Editing a minibinder against a Lachnospiraceae mRNA interferase

The target is an mRNA interferase from unclassified Lachnospiraceae, possibly one domain of it: MIETGGIYHISQNELPTGHEIWSNRPGIVISSNESLQTEGTVKIVYVSSKDRNRPNSVRISDKSFFHKNRGKKYREHIALCSQIHTVDKCRLESFYGKVSGKELKEIESAVKQTLF

The starting binder has 88 residues: MSEEKEEKTKEEKLEEVKKIYAEVEKVFKKLGHEVEFEEENGYYIAYIQLSPNLSLYLVYDEVEGKITVYLYREDNGNAERLGYYYIR

Here is the predicted structure of the unmutated complex.
């Protein structure tokens, strides 16, 4: 079951063109729960381990990824909120974890800044 | 005539969650499993490794006011939601 703020592996469905994010696996669902009930597609933002301090990027805590190797080694999990994608639900595969409610509010704010 | 329908504060809800997690810890320690606790960024998490490849996560989210229970499969990195409980 797909949930808002969930972090999923996003499978490839076609070859990208130009400078689109290719094979970026983790994506965060930003669709509302209502939209998730009624539509066959979802809105996501990708997570990257590489960041150049873009103003519309949001750092995601390691605790939001449910992972055995939860050591304190530096790991960058950056939500790229300027790159909003619509993907078919069938491309959401493994559930890696979920952003906290606090992180989701930050993502919402960053997305709004990207669009308005 | 005062109303007793006072909403719990964020701190009161977290204290209730800590009591729940303490009871969970008692159960799993009797079964031979250690429970780890972490609190960060609006989460309060209890983590229990059941086997080398299987773990439980109890994830309290202070914004949602609920504990969600996930089964995590260490060998493929996949988590599955088992259920949730609202803290009222």
């Amino acid at each position: 079951m797909i949930e808002t703020g969930g972090i999923y592996h996003i499978s490839q469905n076609e070859l990208p063109t130009g400078h689109e994010i290719w094979s970026n696996r983790p994506g965060i669902v930003i669709s509302s729960n209502e939209s998730l009930q009624t539509e066959g597609t979802v809105k996501i933002v990708y997570v990257s381990s590489k960041d150049r301090n873009r103003p519309n990027s949001v750092r995601i805590s390691d605790k939001s990824f449910f992972h055995k190797n939860r050591g304190k080694k530096y790991r960058e999990h950056i939500a790229l909120c300027s790159q909003i994608h619509t993907v078919d639900k069938c491309r959401l595969e493994s559930f890696y974890g979920k952003v906290s409610g606090k992180e989701l509010k930050e993502i919402e704010s960053a997305v709004k800044q990207t669009l308005f | 005539m005062s109303e007793e329908k006072e909403e719990k504060t964020k701190e009161e809800k977290l204290e209730e969650v800590k009591k729940i997690y303490a009871e969970v810890e008692k159960v799993f320690k009797k079964l031979g499993h250690e429970v780890e606790f972490e609190e960060e960024n609006g989460y309060y998490i209890a983590y229990i490794q059941l086997s080398p490849n299987l773990s439980l996560y109890l994830v309290y989210d202070e914004v949602e006011g609920k504990i969600t229970v996930y089964l995590y499969r260490e060998d493929n990195g996949n988590a599955e939601r088992l259920g949730y409980y609202y803290i009222r």

The site takes in the target's stretch from Lys63 to Arg70, a second stretch from Ser94 to Glu103, and Glu3. It offers aromatic rings, exposed backbone and several lysines, which the binder meets with its strands and loops. All structures and binding effects here are computed, with nothing measured. Each design is made from, and compared with, the best one so far, called the baseline.

The first edit is G42A, at a binder loop glycine that only grazes target Lys102. It is computed to be unfavorable. Ala42 finds no lasting contact, and binder Tyr72, Glu74 and Ala79 lose hydrogen bonds to the target backbone. The loop may need a conformation that glycine adopts more easily.

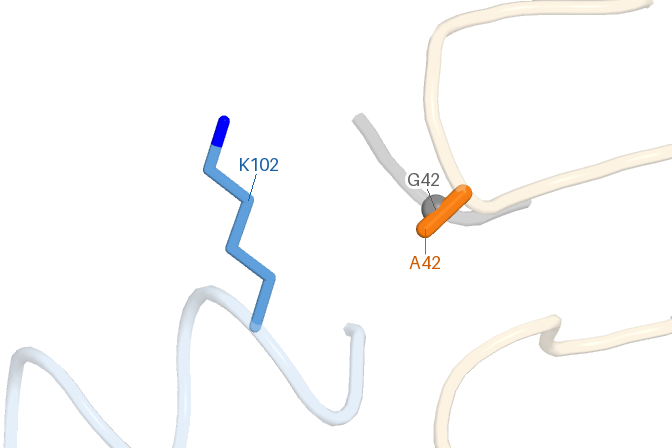
G42A near target Lys102, with the old side chain gray, the new one orange and target residues blue. In every panel, a dashed line is a polar contact in that particular model; the discussion ignores those that don't recur across predictions.

N41Y changes the neighboring asparagine, which hydrogen bonds to target Ser100 through its backbone and both packs and hydrogen bonds with Glu103. The design scores below the baseline. Tyr41 keeps the Ser100 bond, lies against Lys102, Glu103 and Glu106, and hydrogen bonds to Glu106. However, binder Val59 and Tyr72 lose interactions with target Phe66, so the ring may gain its contacts at the expense of the fit elsewhere.

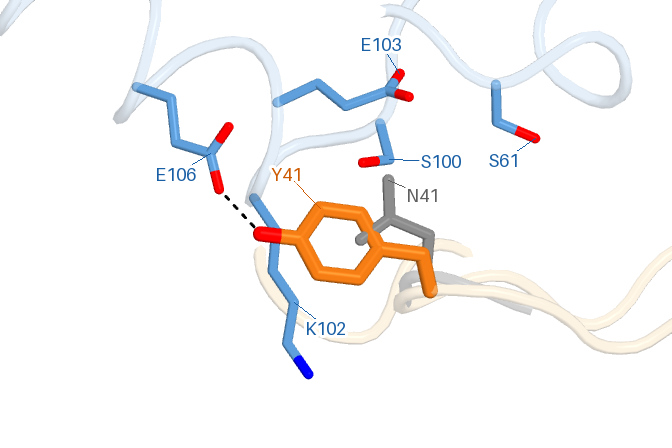
N41Y with target Ser100, Lys102, Glu103 and Glu106.

Binder Glu62, in a loop, forms a salt bridge with target Lys102. Replacing it in E62I is predicted to be severely damaging. No reliable binding mode emerges, plausibly because isoleucine cannot pair with the lysine's charge.

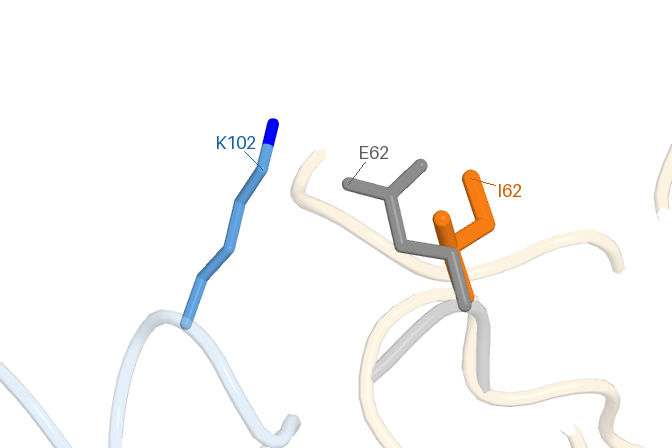
E62I beside target Lys102.

D61E lengthens a residue on the binder's third strand that hydrogen bonds to the backbone of target Gly101. The calculation strongly disfavors it and cannot place the binder with certainty. The charge is unchanged, which suggests that reach matters: an extra methylene could push the carboxylate past its partner.

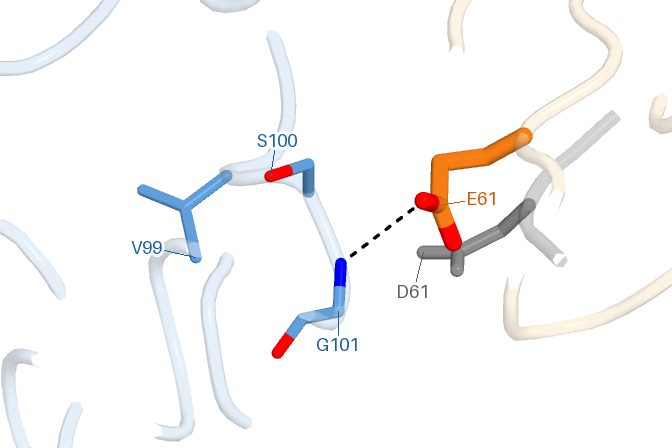
D61E with target Val99, Ser100 and Gly101.

N41D puts an acid in place of the asparagine that touches target Ser100 and Glu103. This is predicted to be tolerated, with no real change, so Asn41 stays. Asp41 trades those contacts for a salt bridge to Lys102, while binder Tyr43 loses backbone bonds to target Lys98 and Val99 and gains a bond to Ser64. Gains and losses seem to cancel.

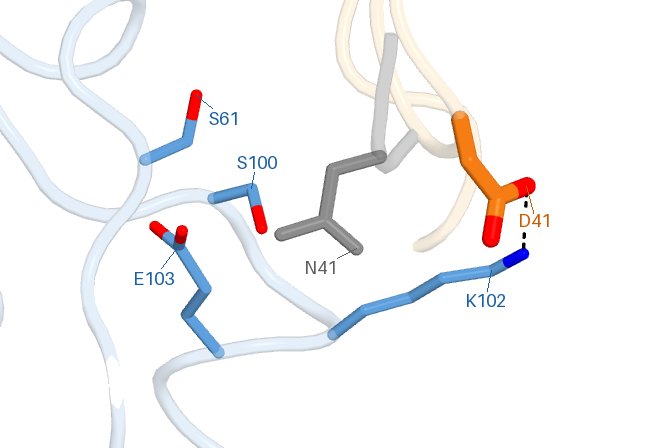
N41D with target Ser100, Lys102 and Glu103.

E62D shortens the binder's salt-bridge partner for target Lys102. It scores level with the baseline and is not carried forward. Asp62 keeps the bridge, so charge appears to count for more than length here, perhaps because a flexible lysine can adjust.

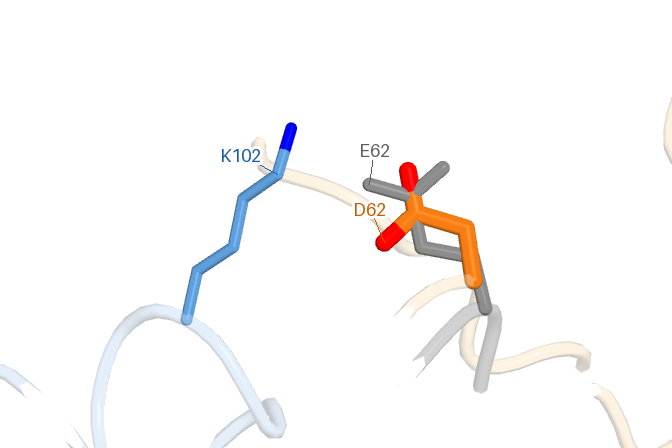
E62D beside target Lys102.

In the same binder loop, E64W replaces the glutamate that pairs with target Lys98. The edit is predicted to destabilize the complex greatly, and the binder's position becomes uncertain. Losing the charge and adding a bulky indole could both contribute.

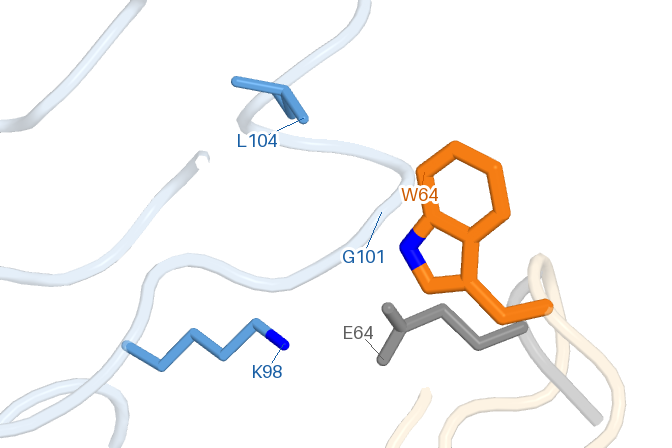
E64W with target Lys98, Gly101 and Leu104.

On the binder's fourth strand, Tyr70 rests against target Phe66 and Phe95, and Y70L makes it aliphatic. The result is computed to be highly unfavorable, with no dependable docked structure. Hydrophobicity alone is apparently not enough at this position.

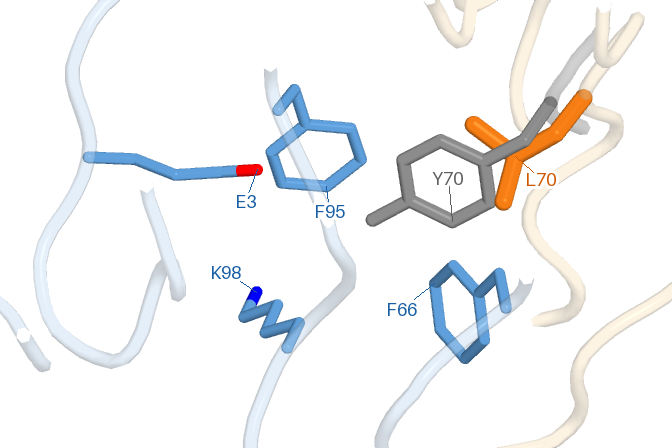
Y70L with target Glu3, Phe66, Phe95 and Lys98.

V63A trims a binder loop valine that packs against target Gly101 and Lys102. The calculation disfavors it. Ala63 still reaches Gly101 but not Lys102, so valine's methyl groups probably supply useful cover for the start of that target helix.

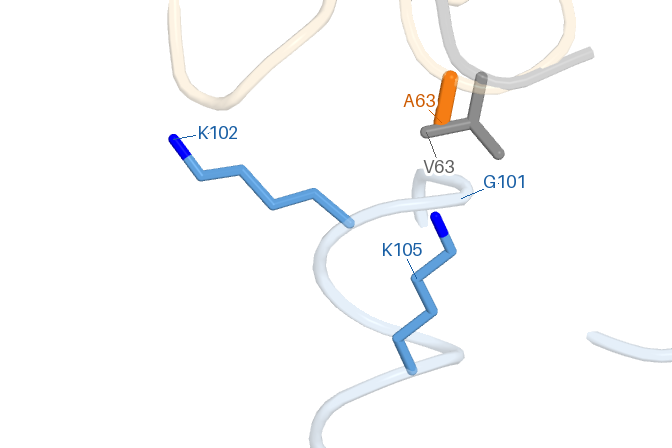
V63A with target Gly101, Lys102 and Lys105.

E74T alters a binder loop glutamate that lies against target Lys68 and hydrogen bonds to its backbone. The design scores about the same as the baseline, which stays. Thr74 merely brushes His67, but binder Glu36 picks up a salt bridge to Lys68, possibly making up for the loss.

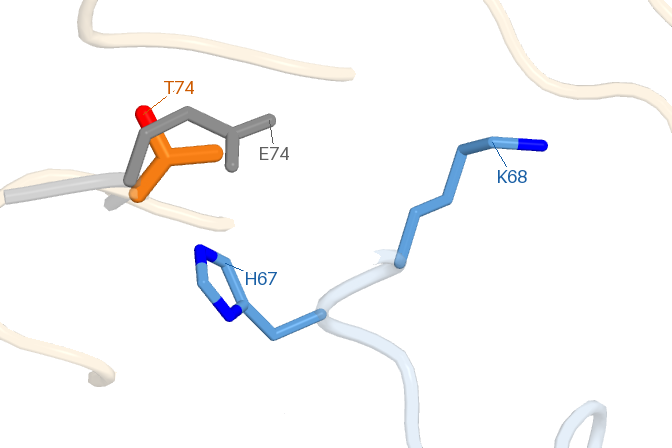
E74T with target His67 and Lys68.

E62W puts a large aromatic in place of the binder glutamate paired with target Lys102. It is predicted to be damaging, though less so than isoleucine, and again yields no trustworthy binding mode. Both uncharged replacements lose ground while aspartate holds it, which points to the negative charge.

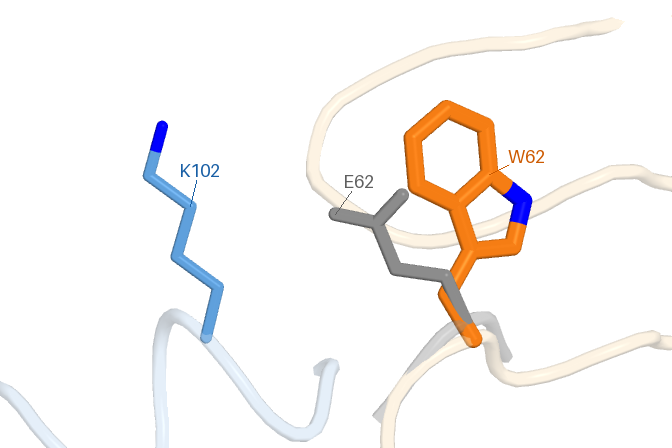
E62W beside target Lys102.

Binder Pro52 sits in a loop and hydrogen bonds to target Lys68 through its backbone. P52W is computed to be neutral and is not kept. Trp52 has no persistent contact with the target, suggesting that this position contributes little.

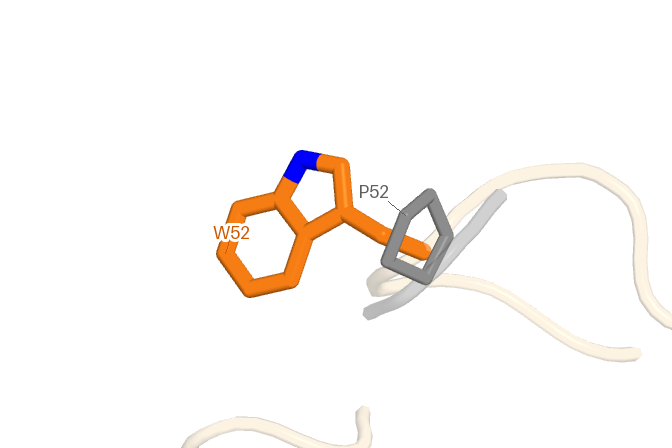
P52W, with no target residue close enough to be drawn.

E74D shortens the binder glutamate that contacts the side chain and backbone of target Lys68. It is predicted to be advantageous and becomes the new baseline. In this model Asp74 only skims His67, binder Ala79 gains packing on target Phe66, and binder Tyr72 loses its bond to the Phe66 backbone. These contacts do not clearly explain the gain, although a shorter acid might suit the loop while staying near the lysine.

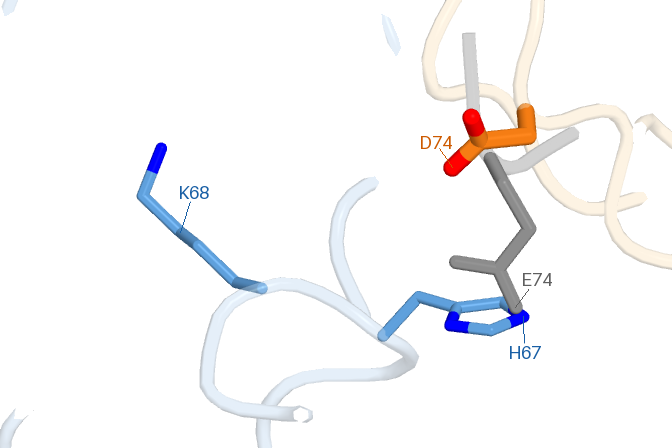
E74D with target His67 and Lys68.

With Asp74 in place, E64L swaps the binder glutamate bridging to target Lys98 for leucine. It scores below the baseline. Leu64 makes no stable contact, and binder Asn78 loses its bond to the backbone of target Phe95. As with tryptophan, the missing salt bridge is a likely cause.

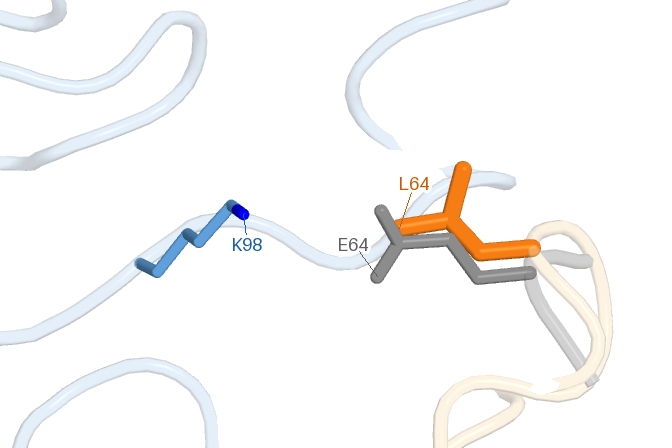
E64L beside target Lys98.

Y70F removes only the hydroxyl from the binder ring that packs on target Phe66 and Phe95. It is strongly disfavored by the calculation. Phe70 touches both phenylalanines just as before, so the contacts leave the drop unexplained. Leucine also lacks the hydroxyl, which may serve a polar or structural role.

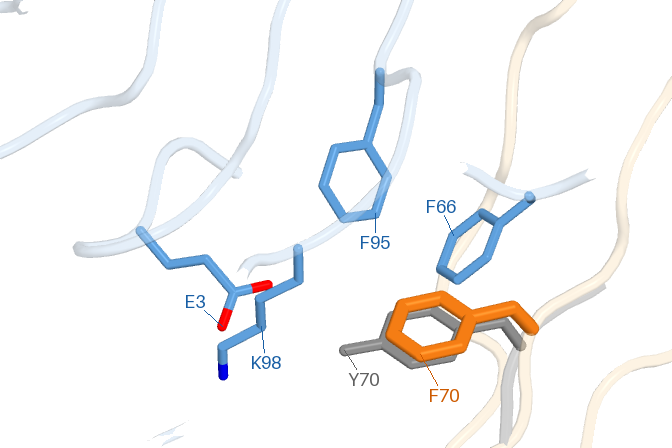
Y70F with target Glu3, Phe66, Phe95 and Lys98.

Y57F makes the same change on the binder's third strand, where Tyr57 packs on target Phe66 and hydrogen bonds to the His67 backbone. This edit is predicted to stabilize the complex and joins Asp74 in the baseline. Phe57 keeps the packing and gives up the bond. Perhaps that bond never repaid the cost of taking the hydroxyl out of water.

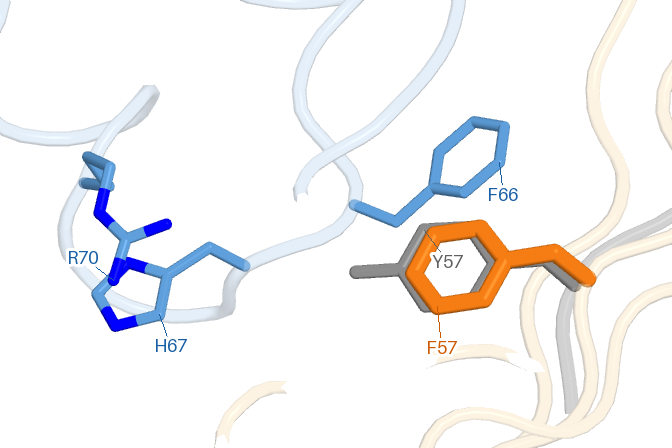
Y57F with target Phe66, His67 and Arg70.

D61T replaces the binder aspartate that, in this baseline, packs on target Ser100 and bonds to the Gly101 backbone. It scores far below the baseline, with no convincing placement of the binder. Together with D61E, this suggests that both aspartate's carboxylate and its length are needed, as would suit a group capping the start of a helix.

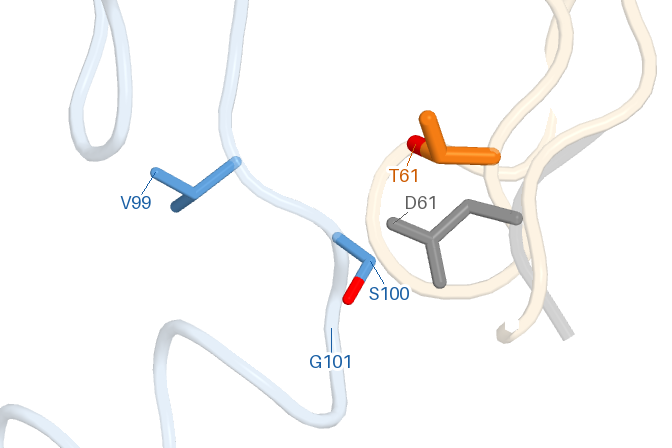
D61T with target Val99, Ser100 and Gly101.

G77A adds a methyl on the binder's fifth strand, where glycine makes only glancing contact with target Ser94, Phe95 and Tyr96. It is computed to be favorable and is kept. Ala77 packs on Tyr96, binder Tyr47 gains packing on target Lys68 and Arg70, and binder Arg81 on target Glu3. The methyl probably fills a small gap and may also steady the strand.

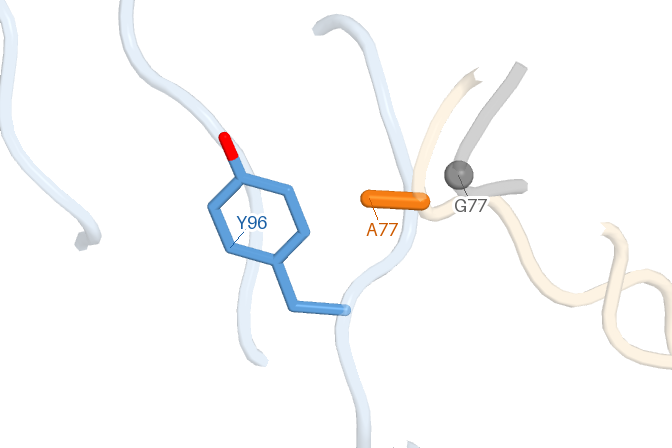
G77A beside target Tyr96.

The best design overall carries Y57F, E74D and G77A, and scores far above the start: MSEEKEEKTKEEKLEEVKKIYAEVEKVFKKLGHEVEFEEENGYYIAYIQLSPNLSLFLVYDEVEGKITVYLYRDDNANAERLGYYYIR

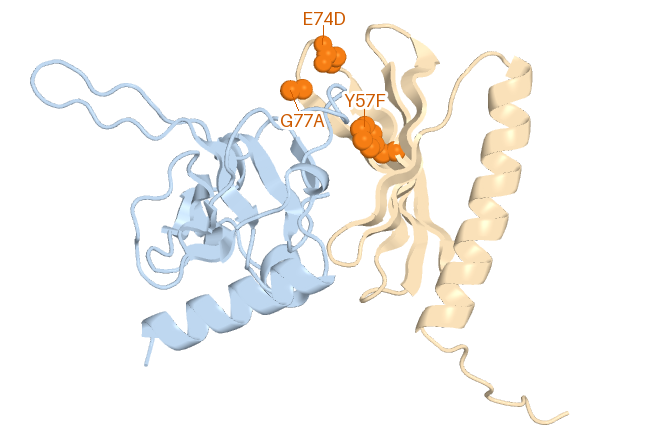
The final complex, with the target pale blue, the binder pale orange and the side chains that differ from the start as orange spheres.

The predictions favor a binder that covers target Phe66 and Phe95 with aromatic rings: tyrosine at binder position 70, and phenylalanine at 57. Beside them, alanine at 77 suits target Tyr96. In the final model, which is a confident one, binder Asn78 and Ala79 bond to the Phe95 backbone and binder Tyr43 to that of Lys98 and Val99, though these three positions were never edited.

Around this core, the predictions favor acids facing the target's lysines: glutamate or aspartate at binder position 62 for Lys102, glutamate at 64 for Lys98, and aspartate at 74, which in the final model forms a salt bridge with Lys68. At the helix beginning with target Gly101, they favor binder Asp61 and Val63, with glycine at 42 and asparagine or aspartate at 41. The changes to avoid are hydrophobic residues at 62 or 64, a ring at 41, alanine at 42 or 63, and even conservative replacements of Asp61 or Tyr70.